The target is the acetolactate synthase large subunit from Bacteroidota.

Target sequence: MQKKPFIIAGQGIILGKAEKEFIQFAEKSGIPVAWTVLGMSAIPTNHPQAVGMVGMHGNYGPNILTNECDVLIAVGMRFDDRVTGRLDQYAKQARIIHLDIDKAEINKNVKVEVPVLGNCKETLPLLTQLIAPRTTF

Starting binder sequence: MKKLLRQILYAAIRLHLIFNEDAEPVIIQFLFILKDDDDDDDDEVEDFEAEAKEILEEVKKELQ

Backbone model:
């Protein structure tokens, strides 16, 4: 049975100056990519895997993908209410992989199955080296 | 660095197994990365290999 993965790009990519590293990860993974308003410049909006913005002011489609995915990869983002809305209804089916520099944000608002603590500039290249390339989802 | 690498390995293995993909290539690449670091002791690489296999088995049990 095919899984439905989804990537959300957050501000930590921009603050860590890890845009190249993020794009390399996303392209190798083949996983569709959305962004928060604060992560907007992490990937070009015309990139083939780019699906739009999530959160309170985001698009309907990317918000639906978030709640329908079974694997959510949150890169450099905080799970605040402007992104999640109602926490009890947010991504309830998803197993969450959370890349964040701030340990206090991991498991704060949502349960994170796989925490990756560190600067995205350092963690993204390491993860990219370990994953197998995927061409489609 | 070693704590970070263990976190990355766990995430990569879990991602592959969630997609029903073989995780053994992830372990092989992980060991290759370790051999490229300036380590003082090759025995640490053997310890990481054993730990990586334990992580793989743990994740397999969690996904059952």
């Amino acid at each position: 049975m095919q899984k439905k993965p989804f990537i959300i790009a957050g501000q930590g990519i921009i603050l860590g100056k890890a845009e190249k590293e993020f794009i390399q990860f996303a392209e190798k993974s083949g996983i569709p990519v959305a962004w928060t308003v604060l992560g907007m410049s992490a990937i070009p909006t015309n990139h083939p895997q780019a699906v739009g913005m999530v959160g309170m002011h985001g698009n309907y489609g990317p918000n639906i993908l978030t709640n329908e995915c079974d694997v959510l990869i949150a890169v450099g983002m905080r799970f605040d209410d402007r992104v999640t809305g109602r926490l009890d209804q947010y991504a309830k089916q998803a197993r969450i992989i959370h890349l964040d520099i701030d340990k206090a944000e991991i498991n704060k608002n949502v349960k994170v199955e796989v925490p990756v603590l560190g600067n995205c500039k350092e963690t993204l290249p390491l993860l990219t080296q370990l994953i197998a390339p995927r061409t489609t989802f | 660095m070693k704590k970070l690498l263990r976190q990355i390995l766990y995430a990569a293995i879990r991602l592959h197994l969630i997609f029903n993909e073989d995780a053994e290539p992830v372990i092989i690449q992980f060991l290759f990365i370790l051999k490229d670091d300036d380590d003082d002791d090759d025995d640490e690489v053997e310890d990481f290999e054993a730990e990586a296999k334990e992580i793989l088995e743990e994740v397999k049990k969690e996904l059952q």

All structures and binding outcomes here are model predictions, so experiments might show something different.

## Step 1: position 14

How does R14->A, in the binder's first helix, compare with the starting design?

Result: It outperforms the start in silico. The starting binder has no reliably predicted placement, whereas the variant settles onto the target with A14 just grazing target V114. A long, charged arginine may be a poor neighbor for that nonpolar side chain. The A14 variant becomes the parent sequence, on which further substitutions are made.

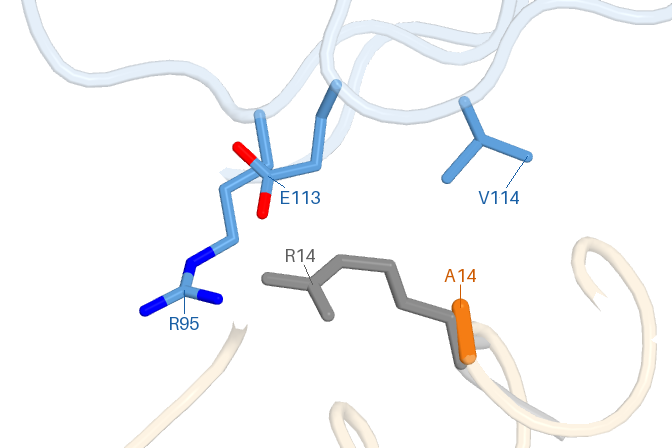
R14->A near target R95, E113 and V114, with the old side chain gray, the new one orange and target residues blue. The close-ups each come from a single predicted structure, whose polar contacts are dashed; the discussion ignores those that don't recur across predictions.

## Step 2: position 10

What does Y10->M do in the first helix?

Result: The variant is about level with the parent sequence and is not kept. Binder Y10 rests against target V114, which methionine only brushes, while binder Q7 gains contact with target P115. The loss and gain may offset each other.

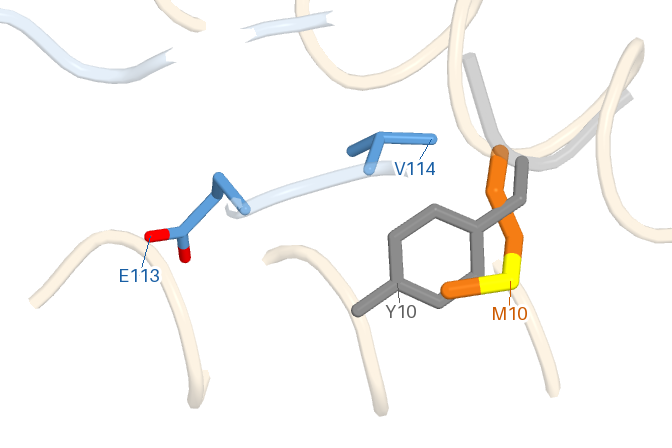
Y10->M beside target E113 and V114.

## Step 3: position 21

How does the binder fare with E21->F, in the loop after the first helix?

Result: It underperforms by a wide margin in silico. Binder E21 forms a salt bridge with target R134, and with phenylalanine there the binder has no dependable placement. A neutral ring cannot supply the negative charge, which probably contributes to the loss. E21 stays.

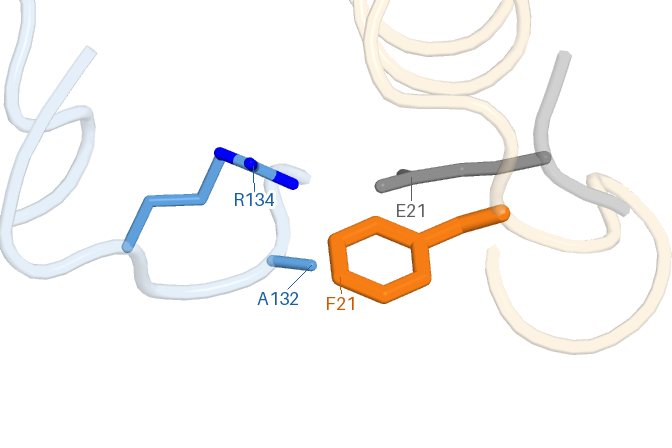
E21->F with target A132 and R134.

## Step 4: position 19

What follows from F19->P, at the end of the first helix?

Result: The variant greatly underperforms in silico, so F19 remains. Its ring lies against target K3, P5, R134 and F137, whereas the proline variant's position is uncertain. Proline offers far less packing surface and lacks the backbone NH used in helical hydrogen bonds, and either could matter.

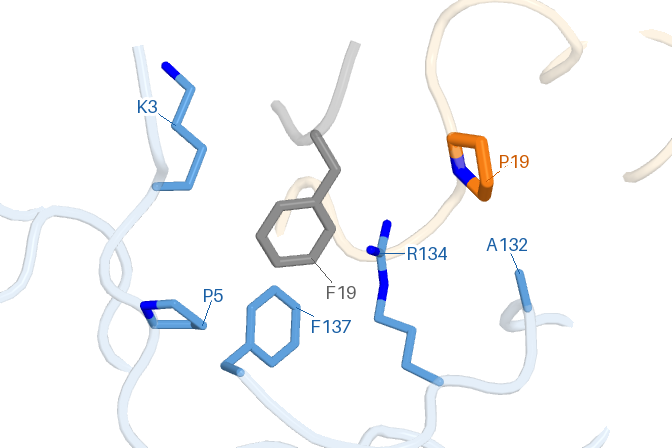
F19->P, laid onto the earlier design's pose, with target K3, P5, A132, R134 and F137.

## Step 5: positions 4, 10, 12 and 33

What happens when L4->K, Y10->N and A12->R in the first helix accompany I33->V in the second?

Result: Together they underperform severely in silico and are dropped. In the parent sequence, L4 meets target E122, T123 and L126, while Y10, A12 and I33 meet target V114, L130 and Q129, respectively. The variant cannot be placed reliably. Adding charged and polar groups to a largely nonpolar face is a plausible cause, but this step isolates no single substitution.

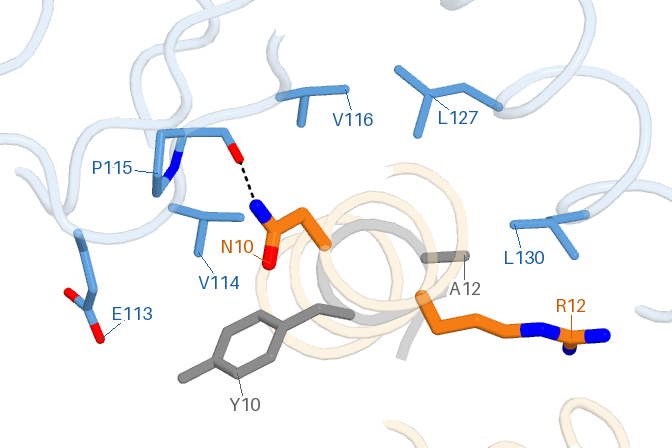
Y10->N and A12->R with target E113, V114, P115, V116, L127 and L130.

## Step 6: position 12

What does the first-helix substitution A12->R do alone?

Result: It underperforms heavily in silico, and A12 is retained. Alanine's methyl group sits against target L130, while arginine leaves no trustworthy model of the complex. The spot seems too tight or too nonpolar for a large charged residue. This substitution could suffice to explain step 5, though its companions there may also do harm.

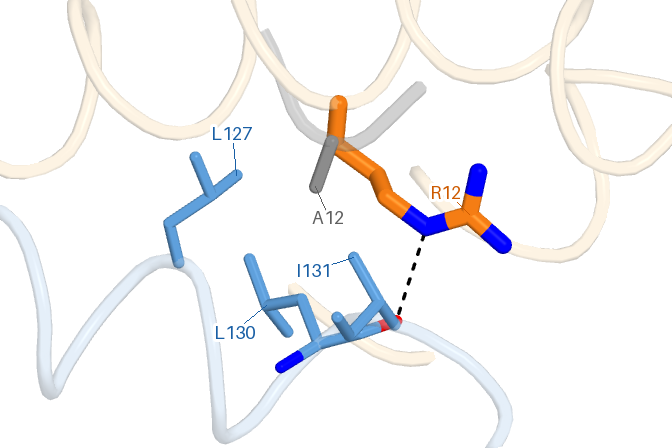
A12->R beside target L127, L130 and I131.

## Step 7: positions 10, 15, 19 and 29

How do Y10->L, L15->Q and F19->V in the first helix fare alongside Q29->N in the second?

Result: The set underperforms by a large margin in silico and is discarded. In the parent sequence, Y10 contacts target V114, L15 contacts target I73 and I97, F19 covers the patch around target P5, and Q29 leans on target L130. No convincing arrangement emerges for the variant. Polarity at 15 and a smaller side chain at 19 may erode hydrophobic packing, but the effects cannot be separated.

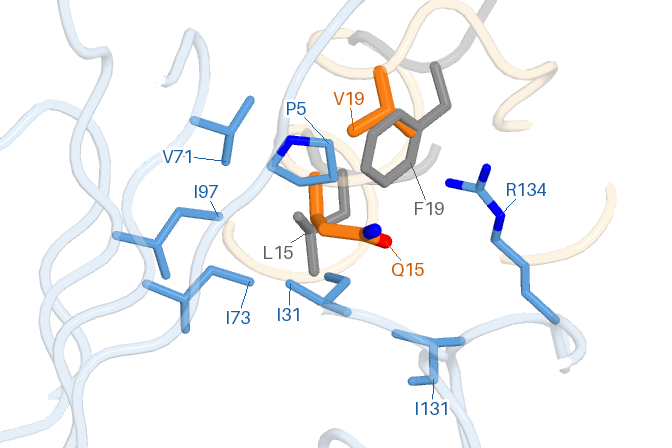
L15->Q and F19->V with target P5, I31, V71, I73, I97, I131 and R134.

## Step 8: positions 4, 12, 19 and 21

What comes of combining L4->V, A12->S and F19->Q in the first helix with E21->K in the following loop?

Result: The combination underperforms in silico and is not adopted. Its placement is unresolved, whereas the parent sequence sets L4 by target L126, A12 by target L130, and both F19 and E21 by target R134. Lysine could repel that arginine, and the other substitutions shrink side chains or add polarity, but none can be singled out. The contacts do not explain why the loss is milder than in steps 3 and 4.

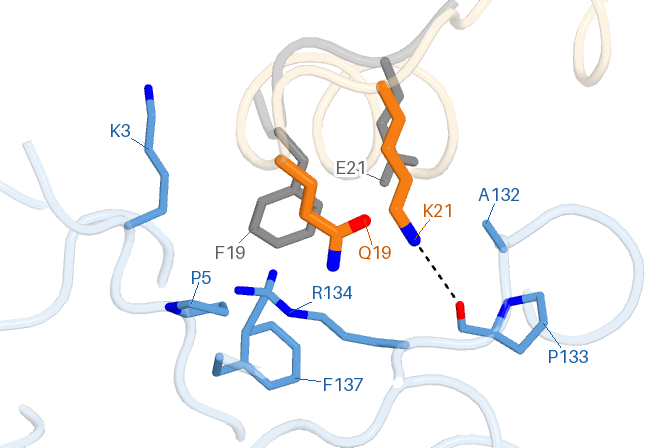
F19->Q and E21->K with target K3, P5, A132, P133, R134 and F137.

## Step 9: position 15

How does L15->K, in the first helix, affect the design?

Result: It underperforms sharply in silico, so L15 stays. Leucine nestles against I73 and I97 on the target's strands, and with lysine the binder finds no clear position. Burying a charge against these isoleucines would mean shedding water without gaining a partner, a likely reason for the loss.

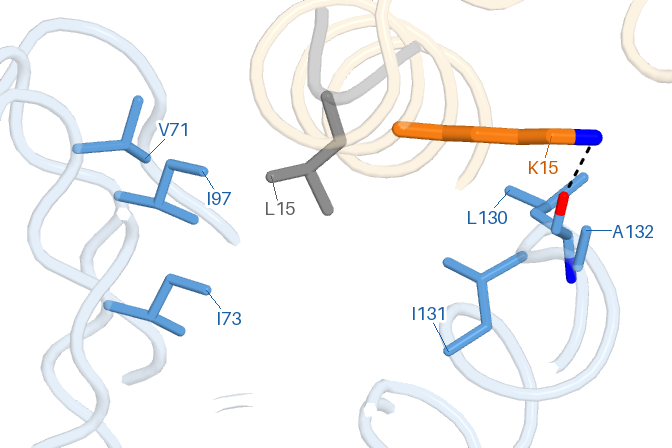
L15->K among target V71, I73, I97, L130, I131 and A132.

## Step 10: position 14

What is the effect of A14->E in the first helix?

Result: Glutamate underperforms alanine in silico and is rejected. Alanine's light contact with target V114 gives way to an uncertain placement of the binder. Since arginine also trails alanine, this site appears to disfavor charged side chains of either sign.

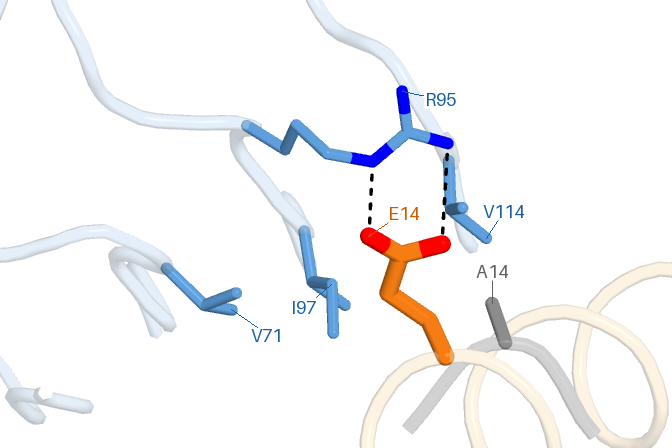
A14->E with target V71, R95, I97 and V114.

## Step 11: position 18

How does I18->R, late in the first helix, compare with the parent sequence?

Result: It underperforms in silico, leaving I18 in place. Isoleucine lies against target K3, V71 and R95, while the arginine variant has no well-defined fit. Its positive charge may be repelled by target K3 and R95, and would be a poor match for nonpolar V71.

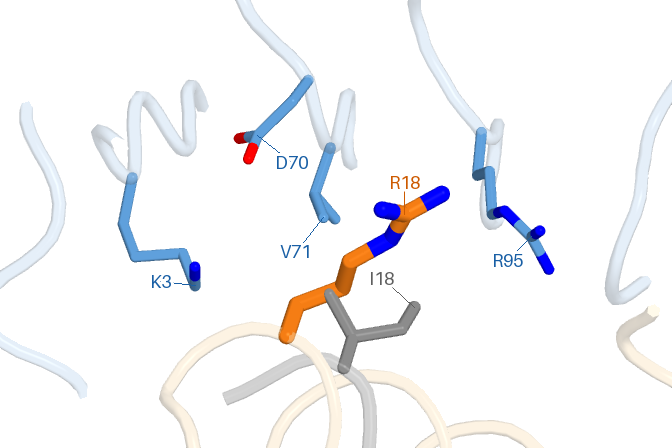
I18->R near target K3, D70, V71 and R95.

## Step 12: position 16

What changes with H16->K in the first helix?

Result: Computed performance is about the same, and H16 is retained. Histidine touches target A132 and hydrogen-bonds to its backbone. Lysine instead sits near the like charge of target R134, and binder L4 loses contact with target E122. These changes look unfavorable, so the contacts do not account for the tie.

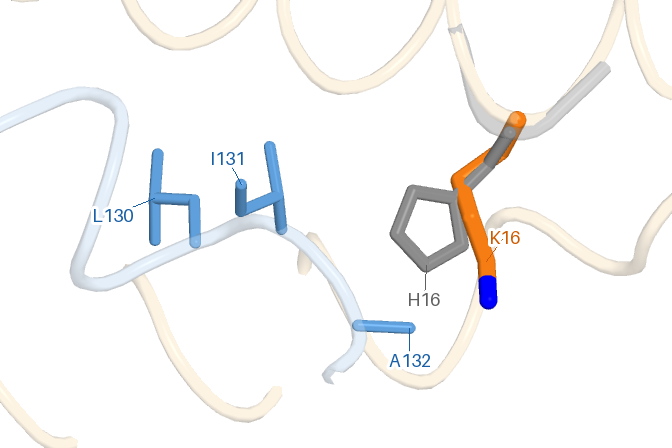
H16->K with target L130, I131 and A132.

## Step 13: position 4

Where does L4->I, early in the first helix, leave the design?

Result: It roughly matches the parent sequence in silico and is not carried forward. Leucine reaches target E122, T123 and L126, while isoleucine reaches only T123, and binder H16 picks up contact with target I131. The exact shape of the nonpolar side chain at position 4 seems to allow some latitude.

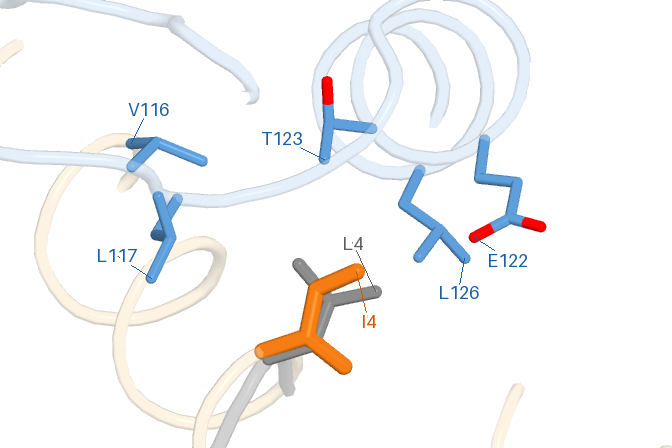
L4->I with target V116, L117, E122, T123 and L126.

## Step 14: position 14

How does the binder fare with A14->F in the first helix?

Result: It outperforms by a wide margin in silico, and F14 enters the parent sequence. Where alanine only grazes target V114, the ring spreads across target R95, I97, E113 and V114. Binder Q7 also gains contact with target P115, and binder H16 hydrogen-bonds to the backbone of target L130. With arginine and glutamate both behind alanine, the inference is that this site has room for bulk and favors it when nonpolar.

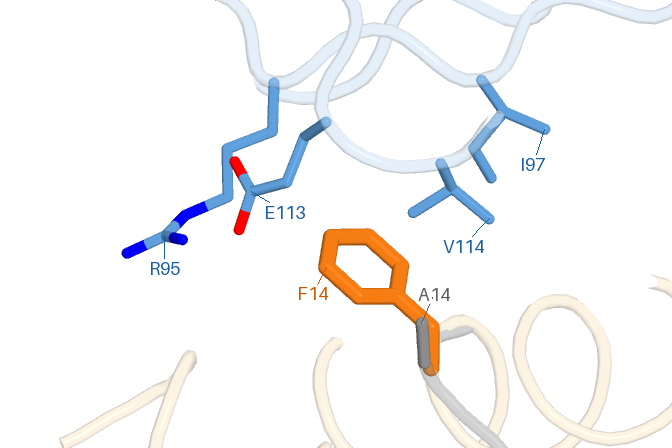
A14->F with target R95, I97, E113 and V114.

## Step 15: position 20

What does N20->G do in the loop after the first helix?

Result: It makes little difference in silico, and N20 stays. Asparagine skims target M1, whereas glycine has no lasting contact with the target. Binder L15 gains contact with target I73 in this comparison. The side chain at position 20 probably contributes little to the interface.

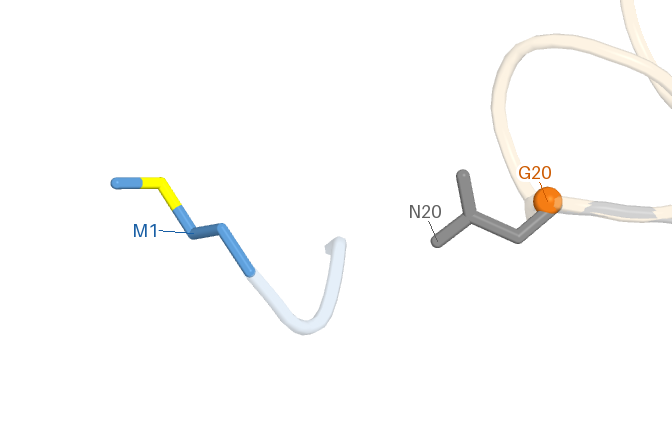
N20->G beside target M1.

## Step 16: position 29

What follows from Q29->K in the second helix?

Result: The variant performs on a par with the parent sequence in silico, so Q29 remains. Both side chains rest on target L130. Each has a hydrocarbon stem, which may supply the contact regardless of the group at its tip.

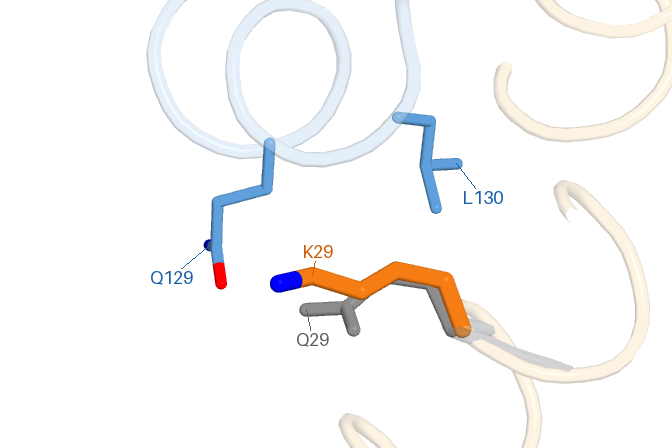
Q29->K with target Q129 and L130.

## Step 17: positions 8, 18, 40 and 62

What happens with I8->T and I18->Y in the first helix, D40->Y in a loop and E62->R in the third helix?

Result: The group outperforms the parent sequence in silico, and all four substitutions are kept. Binder Y18 preserves isoleucine's contacts with target K3 and V71 and extends to P5 and D70. It also hydrogen-bonds to target D70, to the backbone of target K4 and, through its own backbone, to target K3.

Binder E62 sits near the like charge of target E113, whereas R62 forms a salt bridge with it and a backbone hydrogen bond to target R95. Binder I8 meets target V116, T123 and L126, while T8 meets L126 and L127. Neither residue at position 40 engages the target consistently.

Elsewhere, binder L15 gains contact with target I73, H16 loses its hydrogen bond to target L130, and F19 loses contact with target K3. Y18 and R62 offer plausible chemical explanations for the gain, but neither is tested alone.

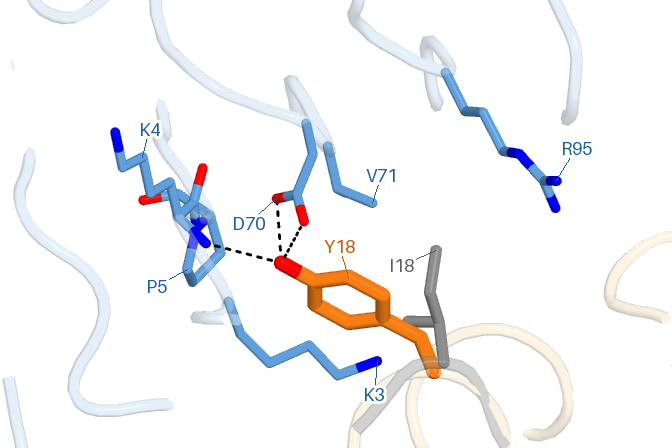
I18->Y with target K3, K4, P5, D70, V71 and R95.

## What the predictions favor

The best design comes from step 17 and far outperforms the start in silico. It carries I8->T, R14->F (by way of alanine), I18->Y, D40->Y and E62->R, and its interface is predicted with confidence.

Final binder sequence: MKKLLRQTLYAAIFLHLYFNEDAEPVIIQFLFILKDDDDYDDDEVEDFEAEAKEILEEVKKRLQ

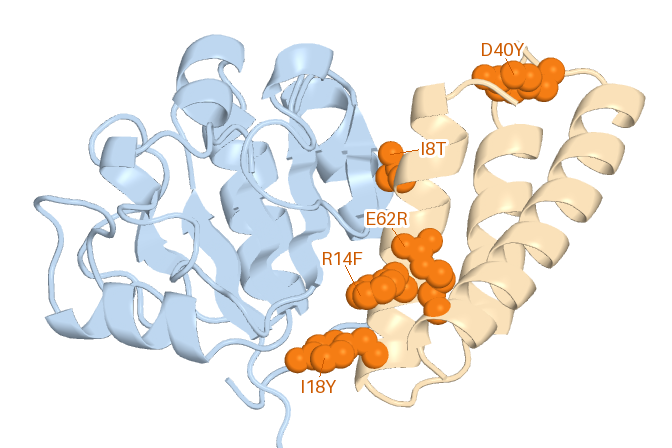
The final complex, with the target pale blue, the binder pale orange and side chains that differ from the start as orange spheres.

The predictions favor a binder whose first helix presents a mostly nonpolar face. An aromatic ring at 14 and leucine at 15 cover the target's strands around I73, I97 and V114. A small residue at 12 fits against target L130, which binder V26, Q29 and F30 also contact, and phenylalanine at 19 lies against target P5, I31 and R134.

Around this core, the predictions favor complementary polar groups, notably an acid at binder position 21 facing target R134. Tyrosine at 18 near target D70 and arginine at 62 near target E113 fit that pattern, though they are supported only as part of a group. Binder positions 4, 10, 16, 20 and 29 each tolerate the one substitution tried alone there.

For predicted binding, the things to avoid in the binder are a charge of either sign at 14, long positive side chains at 12, 15 or 18, proline at 19 and loss of the acid at 21.